# Substitutions in a nanobody against a Vulcanisaeta oxidoreductase domain protein

The starting design was a 121-residue nanobody (VHH), modelled against a helical surface of the aldehyde ferredoxin oxidoreductase C-terminal domain-containing protein from Vulcanisaeta. None of these binders was made or assayed; all structures and binding effects were computed.

Target sequence: MPLSTPPEPRDIKERILKRKGACSGSGCDAFAVWFGNEVAKYLWDHWGRELSRSGINWQKFLAILGNHTQELIDWAIRGTLSWDELLKIILGDTSIGATSTERRGGGILNYLG

Starting design: QVQLVESGGGMVQPGGSLRLSCAASGFTVSDSSLSWVRRAPGKGPEWVSTIFDGGGPTSYAESVEGRFTISRDNAKNTLYLQMNSLKPEDTALYYCAKVRMLGFFFNFEYWGQGTQVTVSS

Folding the sequences together gives this model.
């Protein structure tokens, strides 16, 4: 079953822009973690069942999203990448787009799901 | 050997409070980033909060911000989650995890068995 195309989460994008500021030190880490987790939760709510059936647990999914941090910034902050283009890039990642599953140590969230 | 043991869960009425504990062994909590993650019945995992290494800041999911406080006691090598103004939607199995940052995200290196929090009348 192909993954759905969730609508752009404009409320999350607006909150990202409101929280974005001049980062320094640990303030940047806190913003980055919050930003990433809001987007990851949104996508996982839409894709998590299908990803899990394909052997992609939550931890693997986070690792895949981590490879696309620049595209996340381009979409939410710079406005130079559309939501649809972002999804196409994420779904085109060989870790998701391949039929095989990535091998790592087990993640807590895959164990739970 | 790294171990994380959660405790402090229980049954509480809406509006109540609980403090979860996560006793760590095999590593020093002050040198690590640590997270709370929860899983409600029939739902996927949900990140709750992170405290960064080296006296770094804290970060919270919007659903818990203002109600939950993550902290650690370095002398006891223990992580805490103070949960106030609890709601039925906070009902879940709560896990603590030792994490490492990967881009905007965390790789979960080790986690505990979880402690159950149930919020109901």
């Amino acid at each position: 079953m192909p993954l759905s195309t969730p609508p752009e989460p404009r409320d999350i994008k607006e909150r990202i822009l409101k929280r974005k500021g001049a980062c320094s030190g640990s303030g940047c880490d806190a913003f980055a973690v919050w930003f990433g987790n809001e987007v990851a939760k949104y996508l996982w709510d839409h894709w998590g069942r299908e990803l899990s059936r394909s052997g992609i647990n939550w931890q693997k999914f986070l690792a895949i999203l981590g490879n696309h941090t620049q595209e996340l910034i381009d979409w939410a902050i710079r406005g130079t990448l559309s939501w649809d283009e972002l999804l196409k890039i994420i779904l085109g990642d060989t870790s998701i787009g391949a039929t095989s599953t990535e091998r790592r140590g087990g993640g807590i969230l895959n164990y739970l799901g | 050997q790294v171990q994380l043991v959660e405790s402090g869960g229980g049954m509480v009425q809406p509006g109540g409070s609980l403090r979860l504990s996560c006793a760590a062994s095999g590593f020093t909590v002050s040198d690590s980033s640590l997270s709370w993650v929860r899983r409600a019945p029939g739902k996927g995992p949900e990140w709750v909060s992170t405290i960064f290494d080296g006296g770094g800041p804290t970060s919270y999911a919007e659903s818990v911000e203002g109600r939950f406080t993550i902290s650690r006691d370095n002398a006891k090598n223990t992580l805490y989650l103070q949960m106030n103004s609890l709601k039925p939607e906070d009902t879940a199995l709560y896990y603590c995890a030792k994490v490492r940052m990967l881009g905007f995200f965390f790789n979960f290196e080790y986690w505990g068995q979880g402690t159950q929090v149930t919020v109901s009348s």

Residues are numbered sequentially along each chain, without an antibody numbering scheme. In the binder's CDR3 loop, Phe104 and Phe105 lay between two helical stretches of the target, one including Ala32 to Gly36 and the other Leu62 to Ile73. In CDR2, Phe52, Pro57 and Ser59 gathered around target Ala30. The framework also took part: Trp47 rested on target Val33, Trp34 and Asn37, Pro45 met target Trp58, and Glu62 and Glu65 formed salt bridges with a basic patch made by target Arg15 and Arg19.

Each mutant was compared with its parent, the best design up to that point, and replaced it only if predicted to bind better.

## 1. S59M

Judged against the parent, S59M conferred greatly diminished predicted binding. Binder Ser59 had sat against target Ala30 and hydrogen-bonded to its backbone. Methionine is longer and has no hydroxyl, so crowding or the lost bond may have been responsible, but the mutant could not be placed reliably on the target.

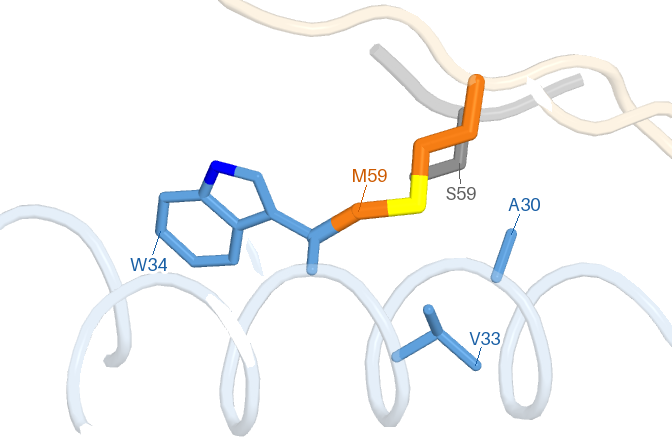
S59M, with the old side chain in gray, the new one in orange, and target Ala30, Val33 and Trp34 in blue. Only one of the repeated predictions is pictured each time, with dashes for its possible hydrogen bonds; only those that persist from model to model count as bonds in the text.

## 2. F106M

With F106M swapped in, the nanobody became a stronger binder in the model. Both side chains at this CDR3 position touched target Val33, while binder Phe104 lost its contact with target Gly36. The contacts did not explain the gain, although flexible methionine may have fitted against the valine more easily than a rigid ring. This mutant became the parent.

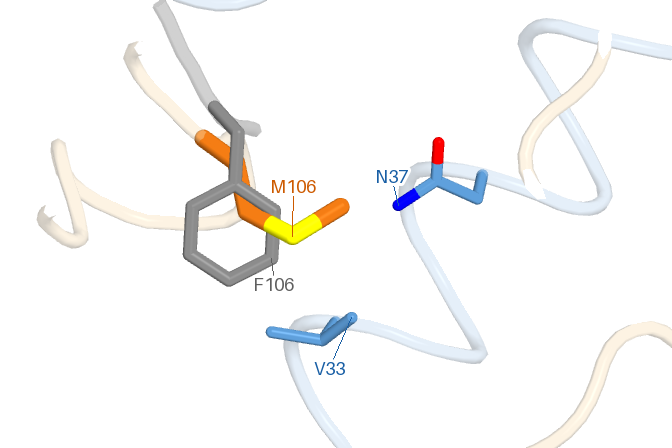
F106M beside target Val33 and Asn37.

## 3. S59M in the F106M background

The S59M change, repeated in the new parent, hurt predicted binding severely. Binder Ser59 had still been bonded to the backbone of target Ala30, and the mutant again had no dependable binding orientation. The substitution in CDR3 had apparently done nothing to relax the requirements of this CDR2 site.

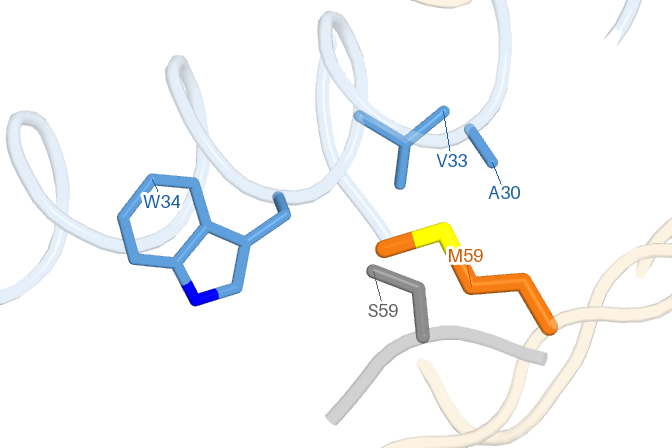
S59M in the F106M background, near target Ala30, Val33 and Trp34.

## 4. F104T

After F104T, the binder showed a large loss in computed affinity relative to the parent. Its Phe104 had bridged two target helices, touching Ala32 and Phe35 on one and Thr69 and Ile73 on the other. The mutant's placement was uncertain, but small, partly polar threonine probably could not fill this mostly hydrophobic space.

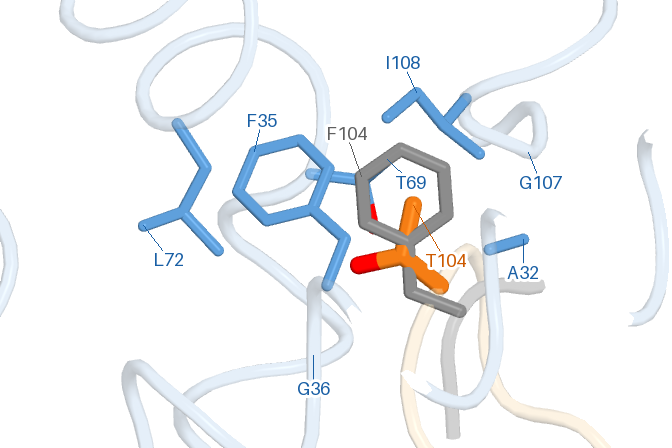
F104T among target residues including Ala32, Phe35, Thr69 and Leu72.

## 5. T58V

Compared with the parent, T58V conferred diminished modelled binding. The substitution exchanged a hydroxyl for a methyl group in CDR2. Both residues only grazed target Ala30, and binder Phe104 regained its contact with target Gly36, so the contacts offered no clear reason for the loss. Thr58 was retained in the binder.

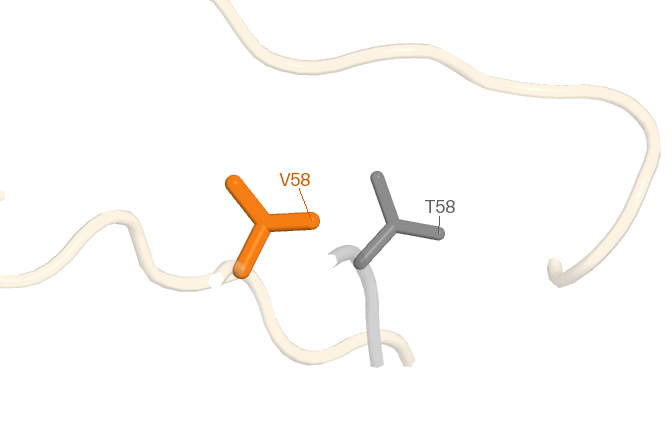
T58V, with no target residue near enough to be drawn.

## 6. F52Y

Introducing F52Y gave a binder predicted to be much weaker. In CDR2, Phe52 had lain against target Asp29, Ala30 and Val33, whereas the mutant yielded no trustworthy complex. Tyrosine adds only a hydroxyl, which suggested that the site had little room for a longer side chain or could not satisfy a buried polar group.

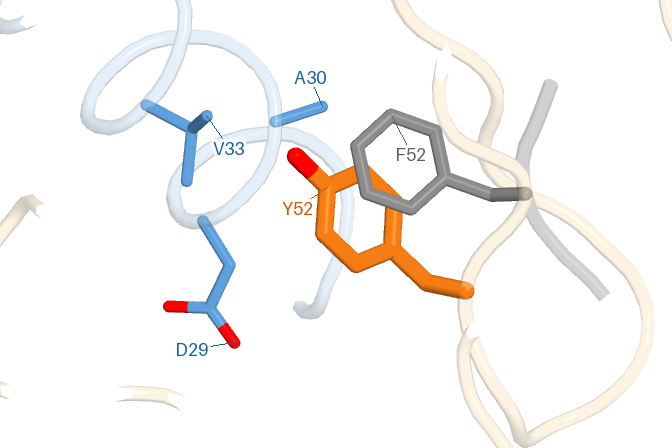
F52Y facing target Asp29, Ala30 and Val33.

## 7. G103I

The G103I change was highly detrimental to predicted binding. Binder Gly103 had only brushed target Tyr111, yet with isoleucine in its place the binding arrangement was uncertain. Glycine allows close approaches and backbone angles that other residues resist, and either property might have helped CDR3 to seat the two phenylalanines that follow it.

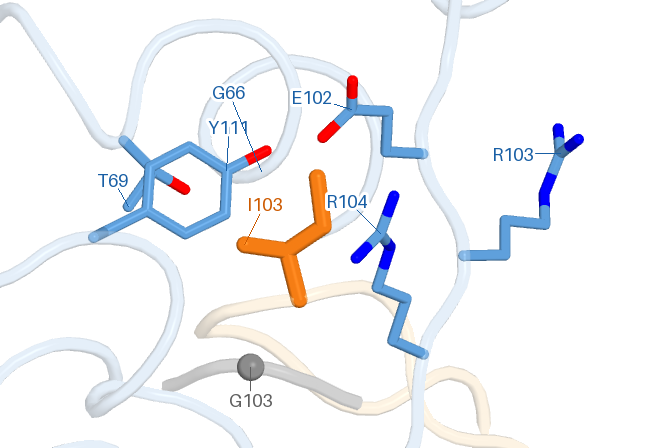
G103I amid target Gly66, Thr69, Glu102, Arg103, Arg104 and Tyr111.

## 8. G103V

After G103V, expected affinity fell far below that of the parent. Valine is smaller than isoleucine, but it too gave no reliable complex in place of the glycine near target Tyr111. Both replacements branch at the beta carbon, consistent with a loop that could not accept bulk so close to its backbone.

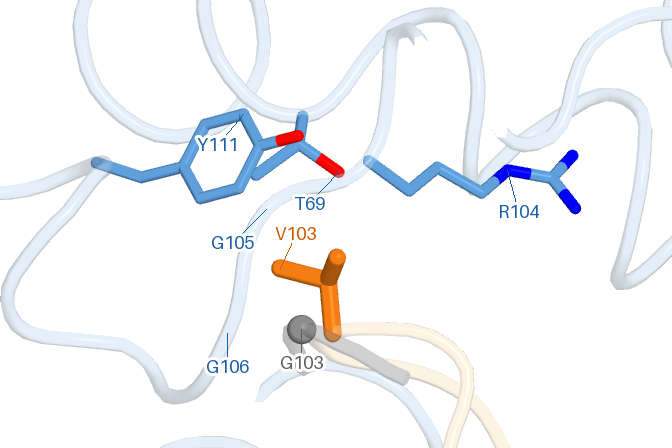
G103V near target Thr69, Arg104, Gly105, Gly106 and Tyr111.

## 9. F108Y

Judged against the parent, F108Y conferred greatly improved predicted binding. In the parent, Phe108 of CDR3 rested on target Trp58. Tyrosine kept that contact and also reached target Leu62, while the binder's framework residue Trp111 came against target Trp58 as well.

The substitution preserved the aromatic ring while adding a polar tip, and the benefit plausibly came from fuller packing around the target's tryptophan. F108Y was carried forward with F106M.

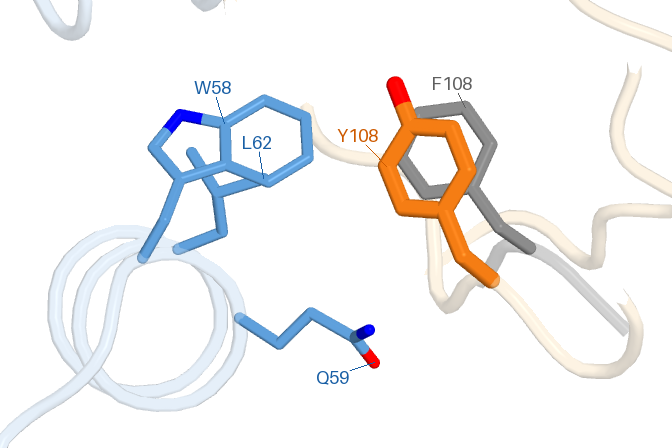
F108Y against target Trp58, Gln59 and Leu62.

## 10. S59D

With S59D swapped in, the nanobody ended up a far weaker binder in the model, and its position on the target was unresolved. Aspartate is fairly short, but it is charged and cannot donate a hydrogen bond as serine can. It was probably a poor partner for the backbone of target Ala30.

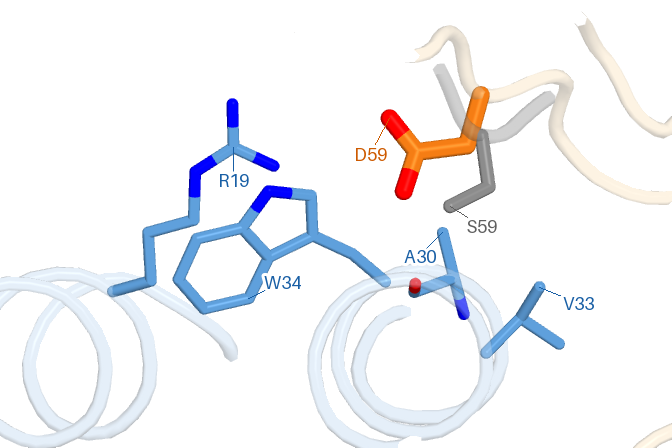
S59D beside target Arg19, Ala30, Val33 and Trp34.

## 11. F104Y

The F104Y change was roughly neutral for predicted binding. Binder Tyr104 kept the contacts with target Ala32, Phe35, Thr69 and Ile73 but lacked the one this parent made with Gly36, and binder Phe105 drew away from target Leu62. Taken with F104T, the result suggested that the site needed a large ring and could tolerate a hydroxyl on it. The parent kept phenylalanine.

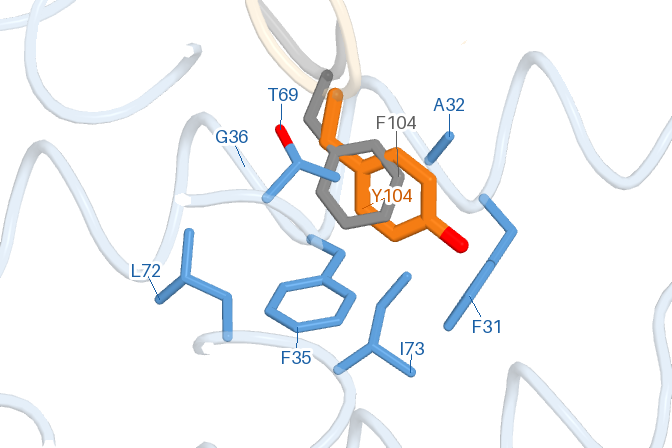
F104Y among target residues including Ala32, Phe35, Gly36, Thr69 and Ile73.

## 12. S59W

After S59W, the binder showed a steep drop in computed affinity. No convincing complex emerged, so new contacts could not be assigned. The indole was presumably much too large for the place where serine had bonded to the backbone of target Ala30.

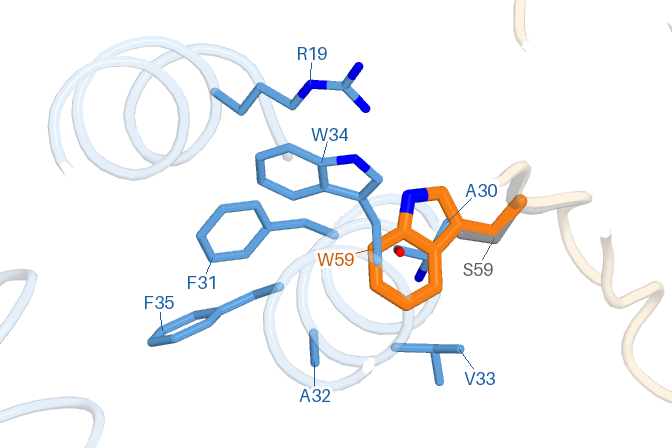
S59W laid onto the parent's pose, with target Arg19 and Ala30 through Phe35.

## 13. S59R

Relative to the parent, S59R conferred much poorer predicted binding, again without a well-defined pose. Arginine can donate hydrogen bonds, but from the end of a long, charged side chain. Since hydrophobic, acidic, aromatic and basic replacements had all fared badly, serine's small size and short reach to target Ala30 seemed to be what mattered.

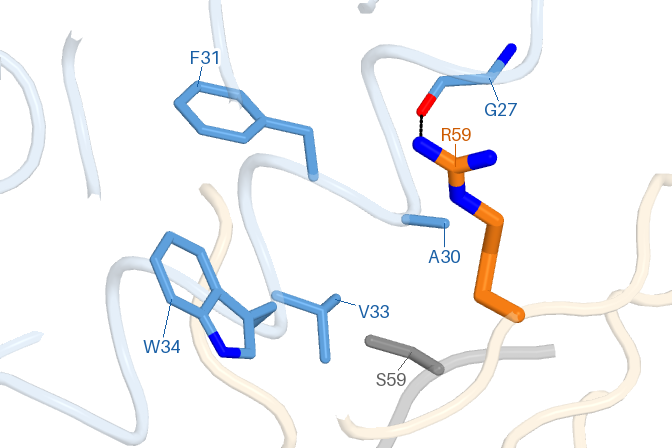
S59R near target Gly27, Ala30, Phe31, Val33 and Trp34.

## 14. M101W

Swapping in M101W left modelled binding about the same as the parent's. At this CDR3 position, tryptophan kept methionine's contact with target Val33, added contacts with target Arg103, Arg104 and Gly105, and made a backbone-to-backbone hydrogen bond with that Arg103. Binder Ser59 also met target Val33, and binder Arg100 met target Glu102.

In exchange, binder Glu46 parted from target Lys41, binder Phe105 left target Leu62, and binder Glu62 lost a hydrogen bond to target Trp34. The changes may have cancelled, or contacts with a glycine-rich, probably mobile stretch of the target may have been worth little. Methionine was retained.

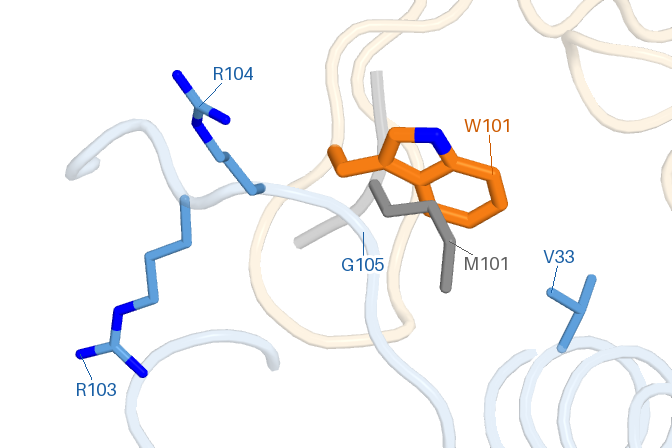
M101W with the parent laid onto the mutant's pose, beside target Val33, Arg103, Arg104 and Gly105.

## 15. F105N

The F105N change hurt predicted binding badly. In CDR3, Phe105 had contacted target Gly36, Leu62, Leu65, Gly66 and Leu72. Glycines leave hollows on a helix that a flat ring can cover, and leucines supply nonpolar surroundings. Smaller, polar asparagine probably suited neither feature, though the mutant's pose was too uncertain to show this.

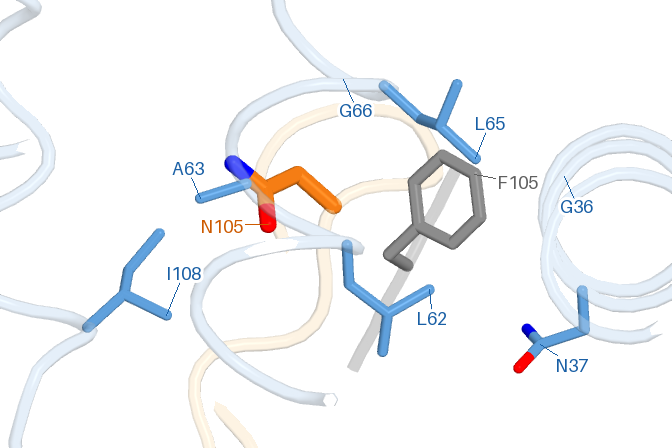
F105N among target residues including Gly36, Leu62, Leu65 and Gly66.

## 16. M106Y

After M106Y, the binder showed a large loss in expected affinity. Tyrosine still touched target Val33, but binder Tyr108 and Trp111 both lost contact with target Trp58, and binder Glu62 lost its hydrogen bond to target Trp34. A bulky ring here may have displaced other parts of the interface, which would fit methionine's advantage over phenylalanine too.

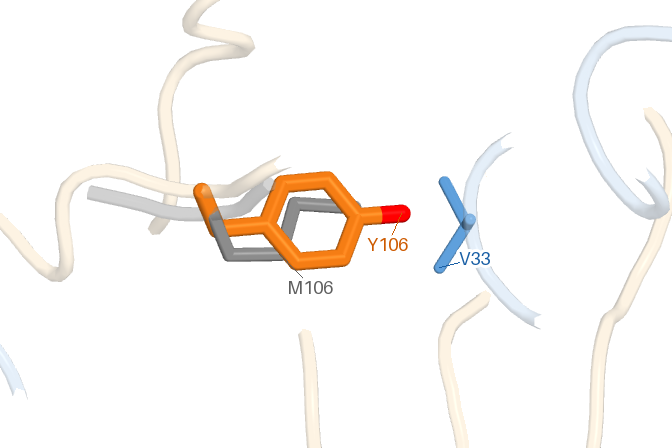
M106Y next to target Val33.

## 17. F52L

Judged against the parent, F52L conferred much improved predicted binding. Binder Leu52 kept the contacts with target Asp29 and Val33 and gave up the one with Ala30. Binder Thr50 and Ser59 now both touched target Val33, and Ser59 gained a hydrogen bond to the backbone of target Trp34, although binder Glu46 left target Lys41.

The smaller hydrophobic side chain probably let CDR2 settle closer to the helix, in keeping with the poor result for the larger tyrosine. F52L joined F106M and F108Y in the parent.

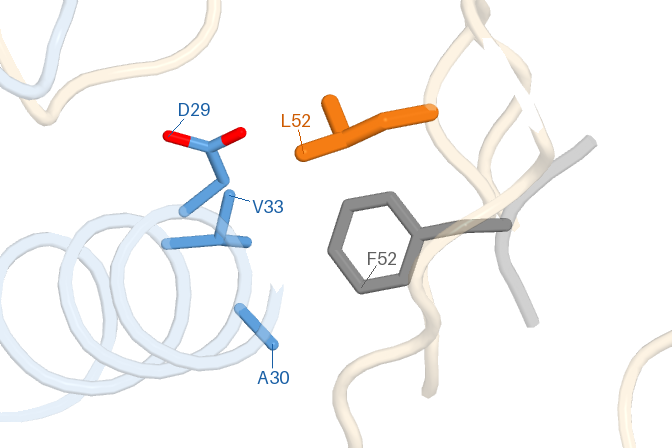
F52L facing target Asp29, Ala30 and Val33.

## 18. T50V

With T50V swapped in, the nanobody was predicted to be a much weaker binder. Valine at this CDR2 position touched target Val33 as threonine had, but binder Leu52 and Ser59 no longer did. Binder Glu65 also lost its salt bridge to target Arg19, while binder Asn107 gained a hydrogen bond to target Gln59. Because valine and threonine are similar in shape, the hydroxyl may have helped to position the neighbouring residues. The substitution was not kept.

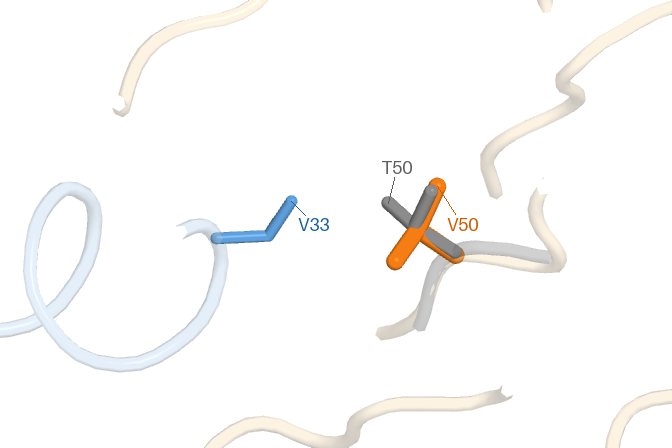
T50V next to target Val33.

## The final design and what the target favors

The best design was mutant 17, which carried F52L, F106M and F108Y. It had a confidently modelled interface and was predicted to bind far better than the starting design.

Final design: QVQLVESGGGMVQPGGSLRLSCAASGFTVSDSSLSWVRRAPGKGPEWVSTILDGGGPTSYAESVEGRFTISRDNAKNTLYLQMNSLKPEDTALYYCAKVRMLGFFMNYEYWGQGTQVTVSS

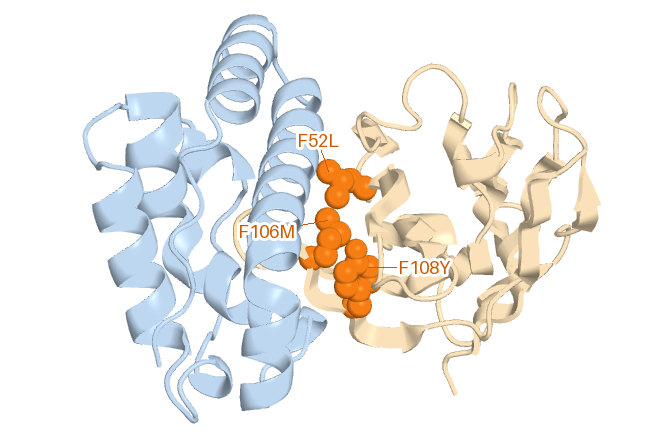
The final complex, with the target in pale blue, the binder in pale orange, and the side chains changed by F52L, F106M and F108Y as orange spheres.

The predictions favored aromatic side chains where CDR3 met the target's hydrophobic surfaces: phenylalanine or tyrosine at binder position 104, phenylalanine at 105, and tyrosine at 108 against target Trp58 and Leu62. Around target Val33 they favored nonaromatic hydrophobic residues, leucine at binder position 52 and methionine at 106, together with small hydroxyl-bearing ones, Thr50 and the backbone-bonding Ser59. The framework's packing through Trp47 and salt bridges through Glu62 and Glu65 persisted, although those positions were never varied.

The binder substitutions to avoid, on these predictions, were larger or charged residues at 59, branched residues at 103, small polar residues at 104 or 105, tyrosine at 52 or 106, and valine for threonine at 50 or 58. Extra contacts alone, as with tryptophan at 101, brought no predicted benefit. The favored binder placed its rings between the target's helices and kept its side chains modest in size where it lay closest to target Ala30 and Val33.